A binder for this site on riboflavin kinase from a Bacteroidales bacterium faces a problem of mixed chemistry. Hydrophobic side chains lie close to charged residues and exposed backbone, and covering the former must not leave the latter without hydrogen-bonding partners.

The target, possibly one domain of the enzyme: MERISPGPINFLFIFTVAAPKGRPEEIMEKTTENQVYAGARLLAESGAVREAGRLLGHAVFVEGLVVEGNHIGRTLGYPTANLRLAGHEQIIPAQGVYVGMVKVGGHWYESMVNIGIRPTLDLEHVTIEAHLFDFNEDIYGEPISIHFLDRIRDEMRFPSLGALKDQLQKDRSESLQRLRAFNLQPKAAEEIIFLKKEGN

The starting binder, a nanobody: QVQLVESGGGLVQAGGSLRLSCGASGTTISSYDFGWYRQASGKQRELVASIYRDGSTNYADSVKGRFTISRDNAKNTVYLQMNSLKPEDTAVYYCKALYQVPWNSLSYWGQGTQVTVSS

The two are predicted to dock like this:
């Protein structure tokens, strides 16, 4: 993590006037971890999930339950799973379309994900919708986690199903291309760890 | 192209009843959510009743127990049965269809039908 390097710029020597009591190394380590987490949150909330993941050492992710299967999306060739967030505090990336990895049913799937605002009959709602590549199972009600690797574009509105389908095909191609750039390893079944690609 | 046409509005005495219809063309309605909205003169349009593709319904407090929304997928039509009408129910009533698709929502409005409740 280059901005929070193991050899800090001696922040303790310059700015320790309000440091809490305790051993300096433990306080500095906890303060550094808080600063890393706060920095990652800001990056992810701006849409910079790849940078946030590098800072954290693992992909930014959200978890919850699948609350709607995408029966209509099947006719477009893009069934989706809608996520209802679990009740705990989570970092929610900015609105946009992302490439990611999804865990459901004990298995990992390559995916693309939309975070957006959708009108309903009475309100607008933030939605998190995932399309799992090469996947066609009904997972309504299952626990799911969505791990964000990179942001591929801003959210767009489409005047027709044809225009939407064309863009989804482009999004899939872009997602697959970007996935080739990652060397991924699941950790403890709940995290995606970014590994350096051999032969840089 | 999806089109919605409302009918069944008119003039009615307080305490009376009307049944509004929203006929859809250009699609079948089984995958759509529908809402009835109303807009009184000088006021914002408000949702009064909704019916989802799974058949579940919701109502504004001001119409609960008096209005019933229903759908007949075979007739491609959504209805609003309005009973015990009050002068406060006077408005233009609109039907809205909502179609949720991946990464998007498509919505369609009817042109509206006037309901006038006299005291």

Numbering is sequential along each chain and follows no antibody scheme. All structures and binding outcomes here are computed, and none has been measured.

The binder reaches the site mainly through its CDR3 loop, where W103 sits among target residues T80, V97, M112, V113, N114, H131 and L168. Binder residues D33, Y37, L47, Y52 and L98 gather around target L121. Each variant is made from, and compared with, the best design so far, called the reference.

In silico, swapping D to Q at position 33 and Y to K at position 52 should lower affinity for the target. The original residues, in CDR1 and CDR2, both pack against target L121. Lysine may cover a leucine less well than a ring does, but the variant cannot be placed reliably, so its new contacts are unknown.

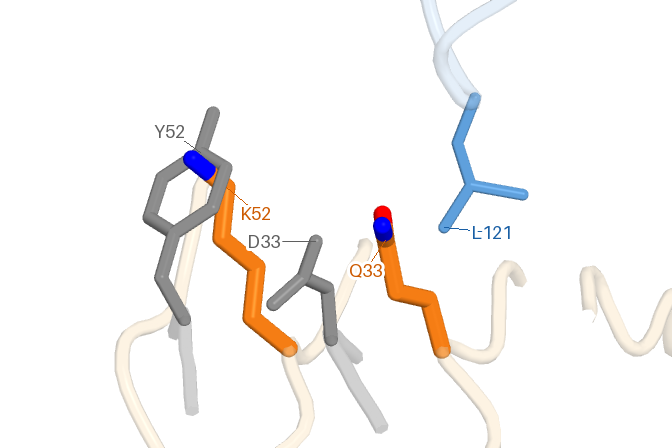
D to Q at position 33 and Y to K at position 52 beside target L121, with old side chains gray, new ones orange and target residues blue. Each close-up shows one of several predicted models, with close polar atoms joined by dashes; the text counts only contacts that most of the models share.

What Y to H at position 99 and Q to L at position 100 produce is, by prediction, weaker binding. Binder Y99 lies against target I72 and L161, and Q100 hydrogen-bonds to the backbone of target P119. Histidine is more polar than these hydrophobic neighbors would seem to favor, and leucine cannot make that side-chain bond. No dependable complex emerges to tell the effects apart.

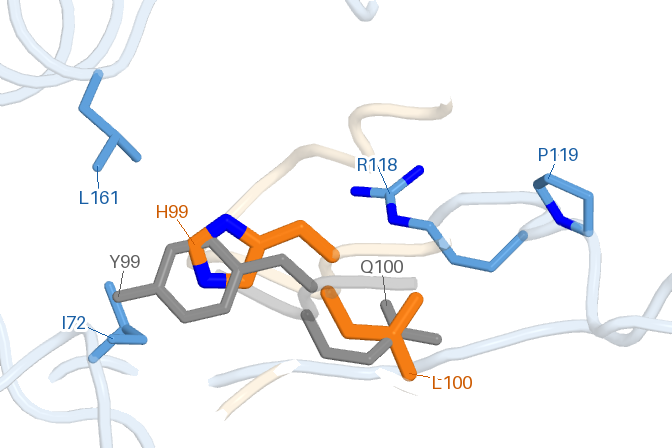
Y to H at position 99 and Q to L at position 100, with target I72, P119 and L161.

With Y to R at position 52 and S to D at position 105 installed, the nanobody is expected to be an inferior binder. The old residues touch target L121 and P119, respectively, and the new arrangement is uncertain. Again a positive charge replaces the ring beside L121, a possible but unproven cause.

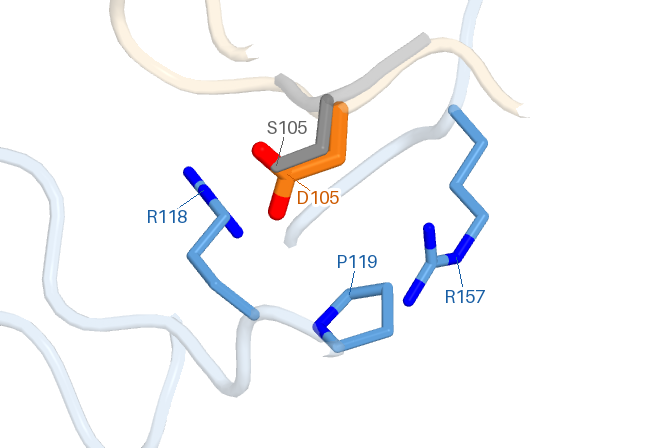
S to D at position 105, with target R118, P119 and R157.

With Y to P at position 99 and L to S at position 106, the binder may well hold the target far less avidly, the model suggests. Both original side chains cover target L161. Proline restricts the backbone and serine offers little hydrophobic surface, which may explain why no convincing fit is found.

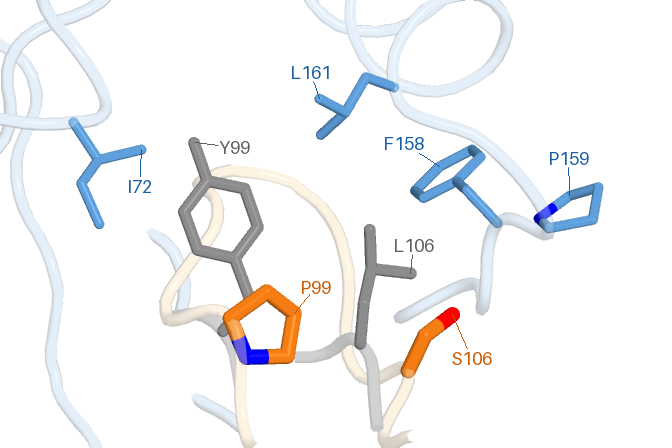
Y to P at position 99 and L to S at position 106, overlaid on the reference pose near target I72 and L161.

The next variant swaps K to Y at position 96, Y to M at 99, P to W at 102 and W to L at 103. In silico, affinity should fall steeply. Binder K96 only grazes the target, but P102 fits against target N70, G73, L76 and T80. Added bulk there and a lost ring at 103 could both spoil the fit, though the modelled complex is too uncertain to say.

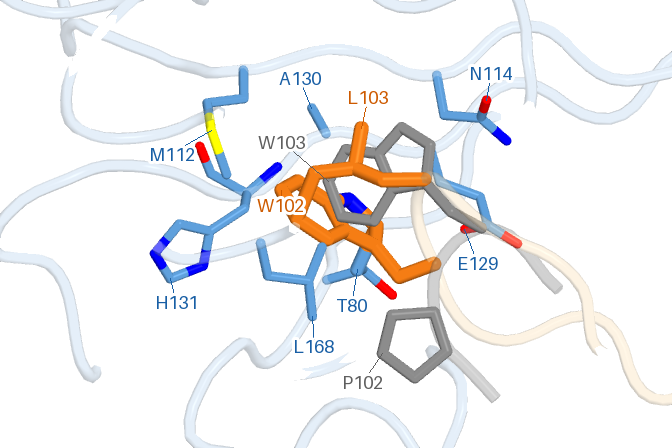
P to W at position 102 and W to L at position 103, with target T80, M112, N114 and L168.

What G to N at position 35, L to P at 98, V to P at 101 and S to N at 105 produce is much weaker predicted binding. Binder L98 normally rests on target T120 and L121, and V101 on target L161 and L164. The new prolines may distort CDR3, but without a trustworthy structure no single swap can be blamed.

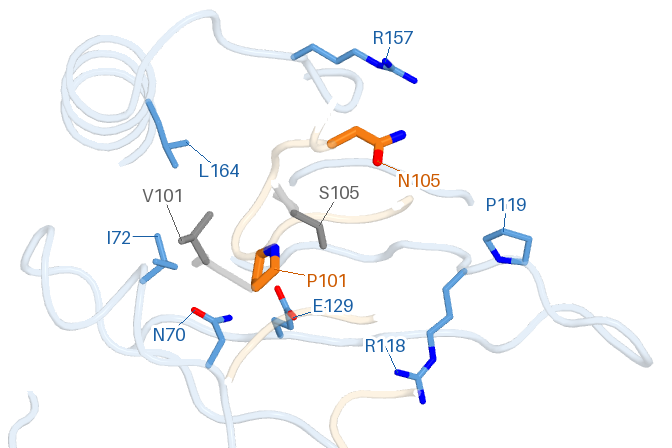
V to P at position 101 and S to N at position 105, with target I72, P119 and L164.

With R to K at position 53 and V to D at position 101 installed, the model expects a markedly inferior binder. Binder R53 merely brushes target E68, and lysine keeps its charge. The likelier cause is a carboxylate placed where valine met the target's leucines, although the new contacts remain unresolved.

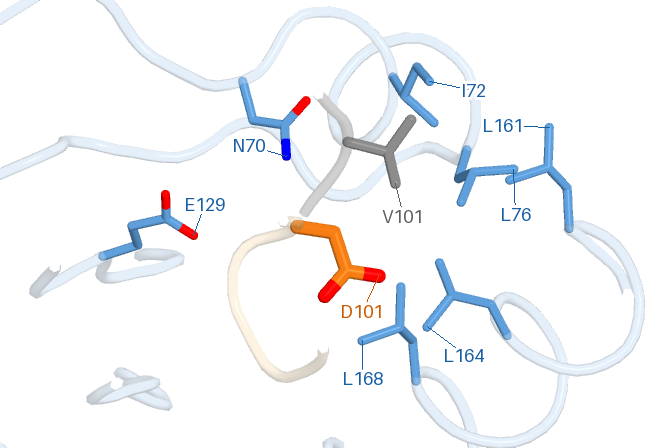
V to D at position 101, with target I72, L161 and L164.

With D to S at position 33, K to H at 96, Y to S at 99 and W to H at 103, the binder is predicted to grip far less avidly. Smaller side chains now stand where the reference meets target L121, I72 and the pocket around M112. Lost hydrophobic packing is a reasonable guess, as no clear binding mode appears.

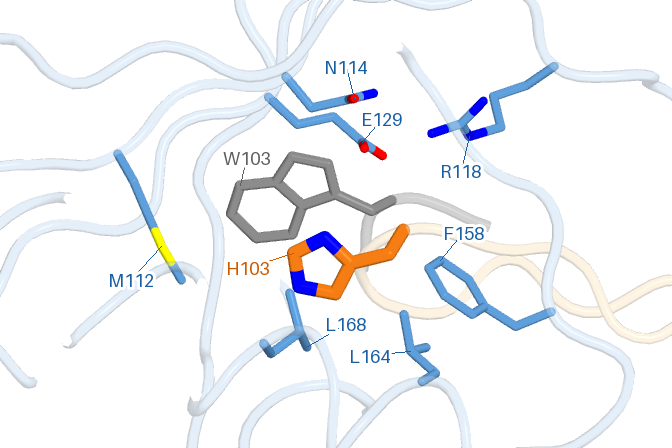
W to H at position 103, overlaid on the reference pose among target M112, N114 and L168.

In silico, swapping W to F at position 103 and S to Q at position 107 should raise affinity. Phenylalanine keeps tryptophan's packing partners and adds target E129, retaining the backbone hydrogen bond to E129 while losing that to R118. Binder Q107 reaches target P119, where serine made no steady contact. Binder P102 trades target N70 and T80 for Y78 and L168, and N104 now bonds to the backbone of target M156. The smaller ring may let the loop settle differently, but either swap could supply the gain. This variant becomes the reference.

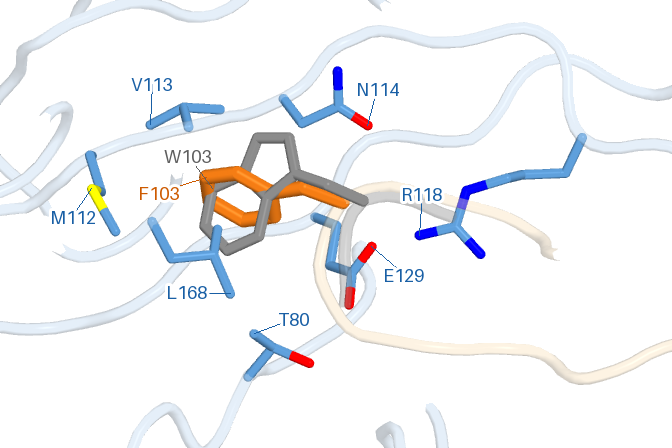
W to F at position 103, with target T80, M112, N114, E129 and L168.

What P to Y at position 102 and F to W at position 103 produce in the calculation is far weaker binding, with no credible docked structure. The starting design accommodates tryptophan, so suspicion falls on tyrosine. It may be too large for proline's place against target G73 and L76, or may let the loop lose its shape.

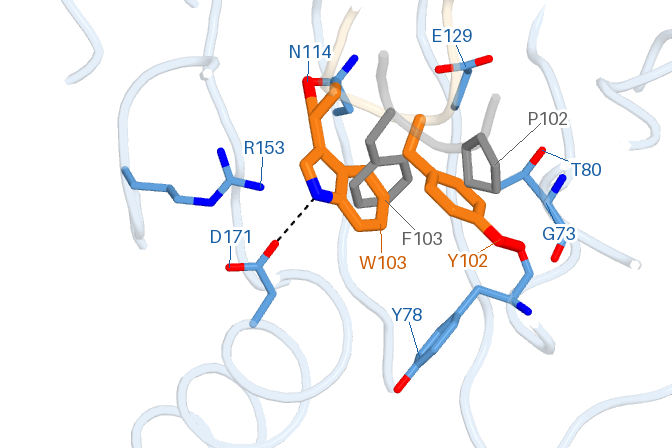
P to Y at position 102 and F to W at position 103, with target G73, Y78, T80 and N114.

With G to V at position 35, Y to L at 99, F to L at 103 and S to D at 105 installed, the nanobody should prove a far poorer binder, by computation. Its position on the target becomes uncertain. Leucine may fill the pocket at 103 poorly, and valine adds bulk where glycine skims target L121, but these effects cannot be separated.

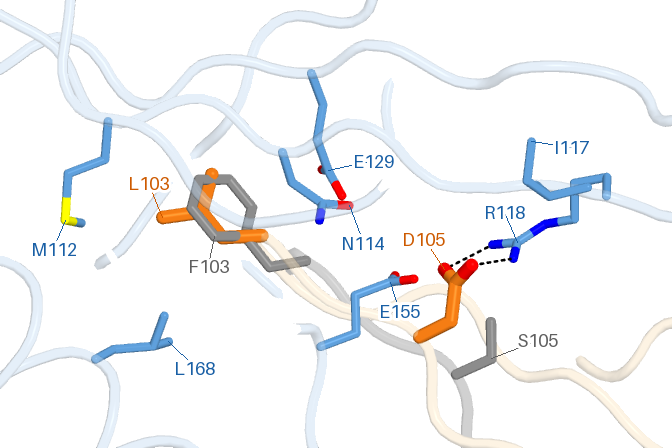
F to L at position 103 and S to D at position 105, with target M112, N114, R118 and L168.

With Y to F at position 99 and F to T at position 103, the prediction is that the binder may well attach much less avidly. The first swap removes only a hydroxyl, whereas the second withdraws a whole ring from target V97, M112 and L168. An underfilled pocket is the simpler reading, though no reliable structure confirms it.

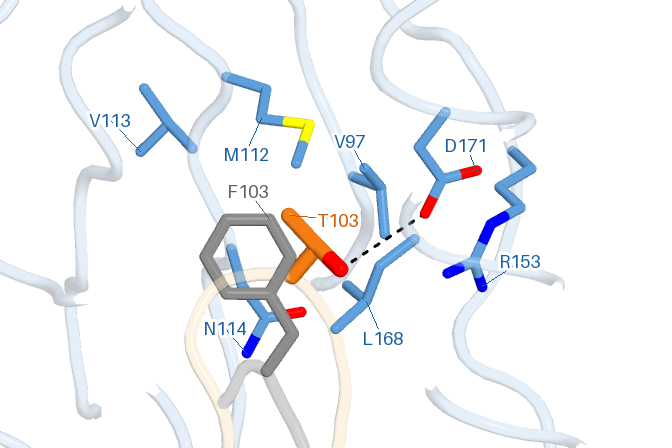
F to T at position 103, with target V97, M112 and L168.

In silico, Y to L at position 99 with N to S at position 104 should increase affinity. Leucine keeps contact with target I72 but lets go of L161. Serine preserves asparagine's contacts with target M156 and F158, and its backbone now bonds to target R118. Binder Y108 also gains a hydrogen bond to the backbone of target P159, although V101 and Q107 lose some packing. The added bonds may outweigh those losses. Both swaps enter the reference.

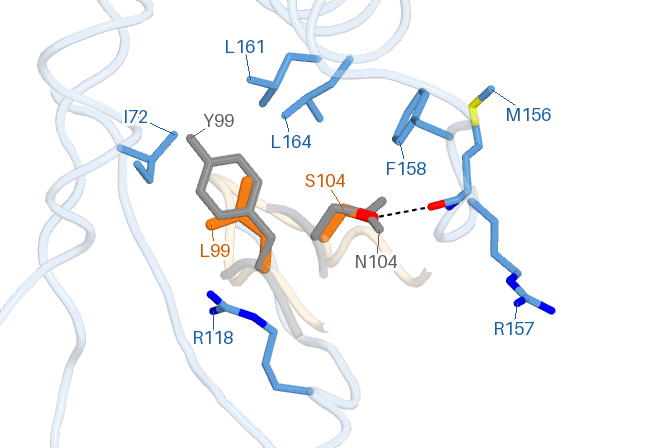
Y to L at position 99 and N to S at position 104, with target I72, R118, M156 and F158.

What S to N at position 31 and S to D at position 105 produce is essentially unaltered predicted binding. In CDR1, asparagine packs on target I72, which serine scarcely reaches. Aspartate stays against target P119 and forms a salt bridge with R118. The cost of stripping water from the charges may cancel the benefit, and the reference is unchanged.

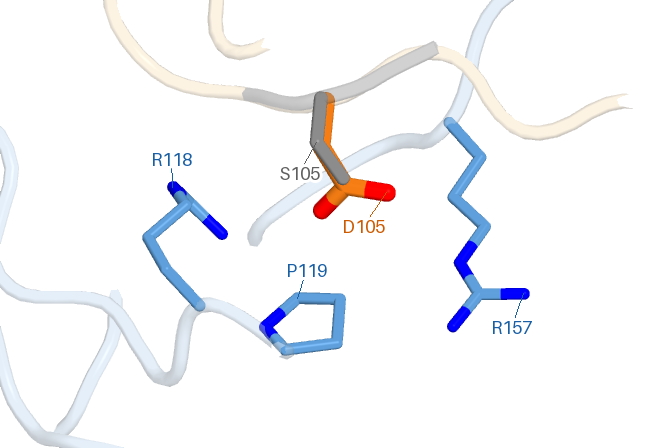
S to D at position 105, with target R118, P119 and R157.

With S to N at position 31, R to N at 53, S to D at 105 and L to F at 106 installed, the model expects a superior binder. Binder N31 again meets target I72, while D105 now forms salt bridges with both target R118 and R157. Phenylalanine covers target F158, S160 and L161, as leucine did, and neither residue at 53 makes steady contact. The new bonds from S104 and Y108 are lost. Since the swaps at 31 and 105 were neutral as a pair, the gain seems to need 53, 106 or both, perhaps by seating the aspartate better. All four are carried forward.

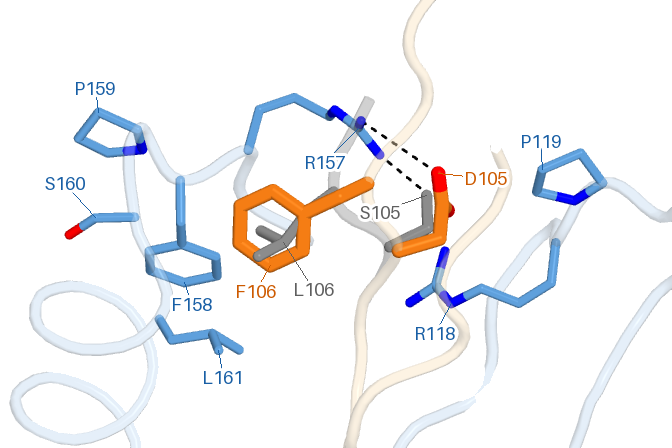
S to D at position 105 and L to F at position 106, with target R118, R157, F158 and L161.

With L to T at position 98 and F to R at position 103, the modelled binder may well bind far less avidly. Threonine offers less surface to target P119, T120 and L121, and arginine brings a charge into a largely hydrophobic pocket. Either could explain the lack of a well-defined complex.

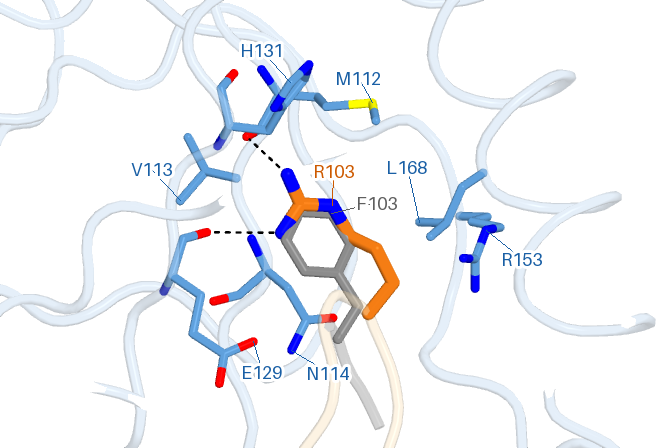
F to R at position 103, with target M112, N114, E129 and L168.

In silico, F to I at position 103 with F to L at position 106 should lower affinity sharply. Leucine keeps the same target partners at 106. Isoleucine retains the backbone hydrogen bonds but packs only on target N114 and L168, abandoning T80, V97, M112 and V113, and neighboring binder P102 also loses contacts. This suggests that hydrophobicity is insufficient without the reach of a ring.

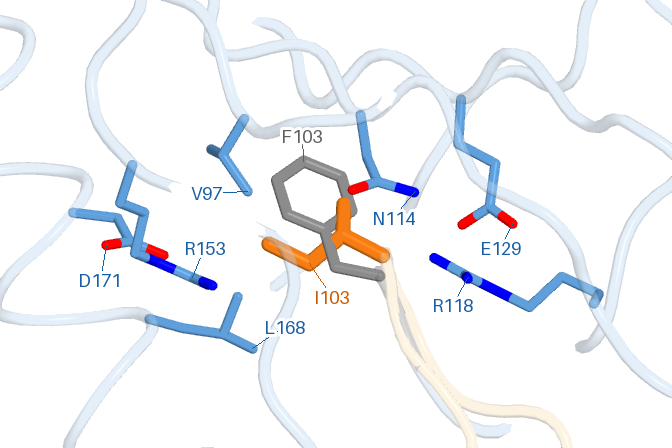
F to I at position 103, with target V97, N114, E129 and L168.

What Q to N at position 100 and F to Y at position 103 produce is about the same predicted binding. Tyrosine keeps most of the pocket contacts and hydrogen-bonds to the backbone of target M112 and V113, but loses target T80 and the bond to R118. Position 100 gives up its bond to target P119 and makes one through its backbone to target N70. The exchanges appear to balance, and the reference stays.

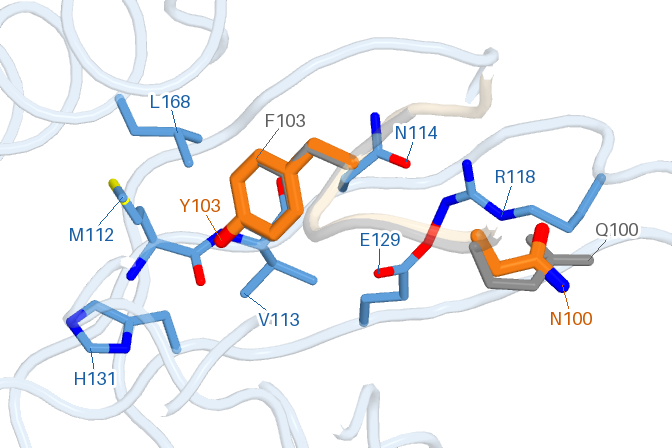
Q to N at position 100 and F to Y at position 103, with target M112, V113, R118 and E129.

The best design overall is this reference: QVQLVESGGGLVQAGGSLRLSCGASGTTISNYDFGWYRQASGKQRELVASIYNDGSTNYADSVKGRFTISRDNAKNTVYLQMNSLKPEDTAVYYCKALLQVPFSDFQYWGQGTQVTVSS

It differs from the start by N31, N53, L99, F103, S104, D105, F106 and Q107. Its interface is modelled with confidence, and its predicted binding is far better.

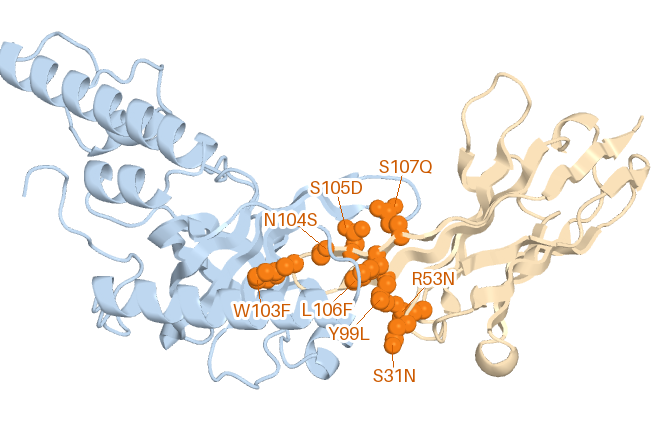
The whole final complex, with the target pale blue, the binder pale orange and side chains that differ from the start as orange spheres.

For this target, the predictions favor a large, uncharged aromatic residue at binder position 103, filling the pocket around target V97, M112 and L168. Phenylalanine, tyrosine and tryptophan all fit, whereas every variant with an aliphatic, small polar or charged residue there fares much worse, though always alongside other swaps. The predictions also favor keeping proline at 102 and hydrophobic side chains at 98, 99, 101 and 106, against target L121, I72, L164 and L161, with Y52 helping to cover L121. At the polar margin, serine at 104 and glutamine at 107 are suitable, and aspartate at 105 pairs with the target's arginines, although salt bridging does not guarantee a gain. The changes to avoid are bulk at 102, new prolines in CDR3 and charges pressed against the target's leucines.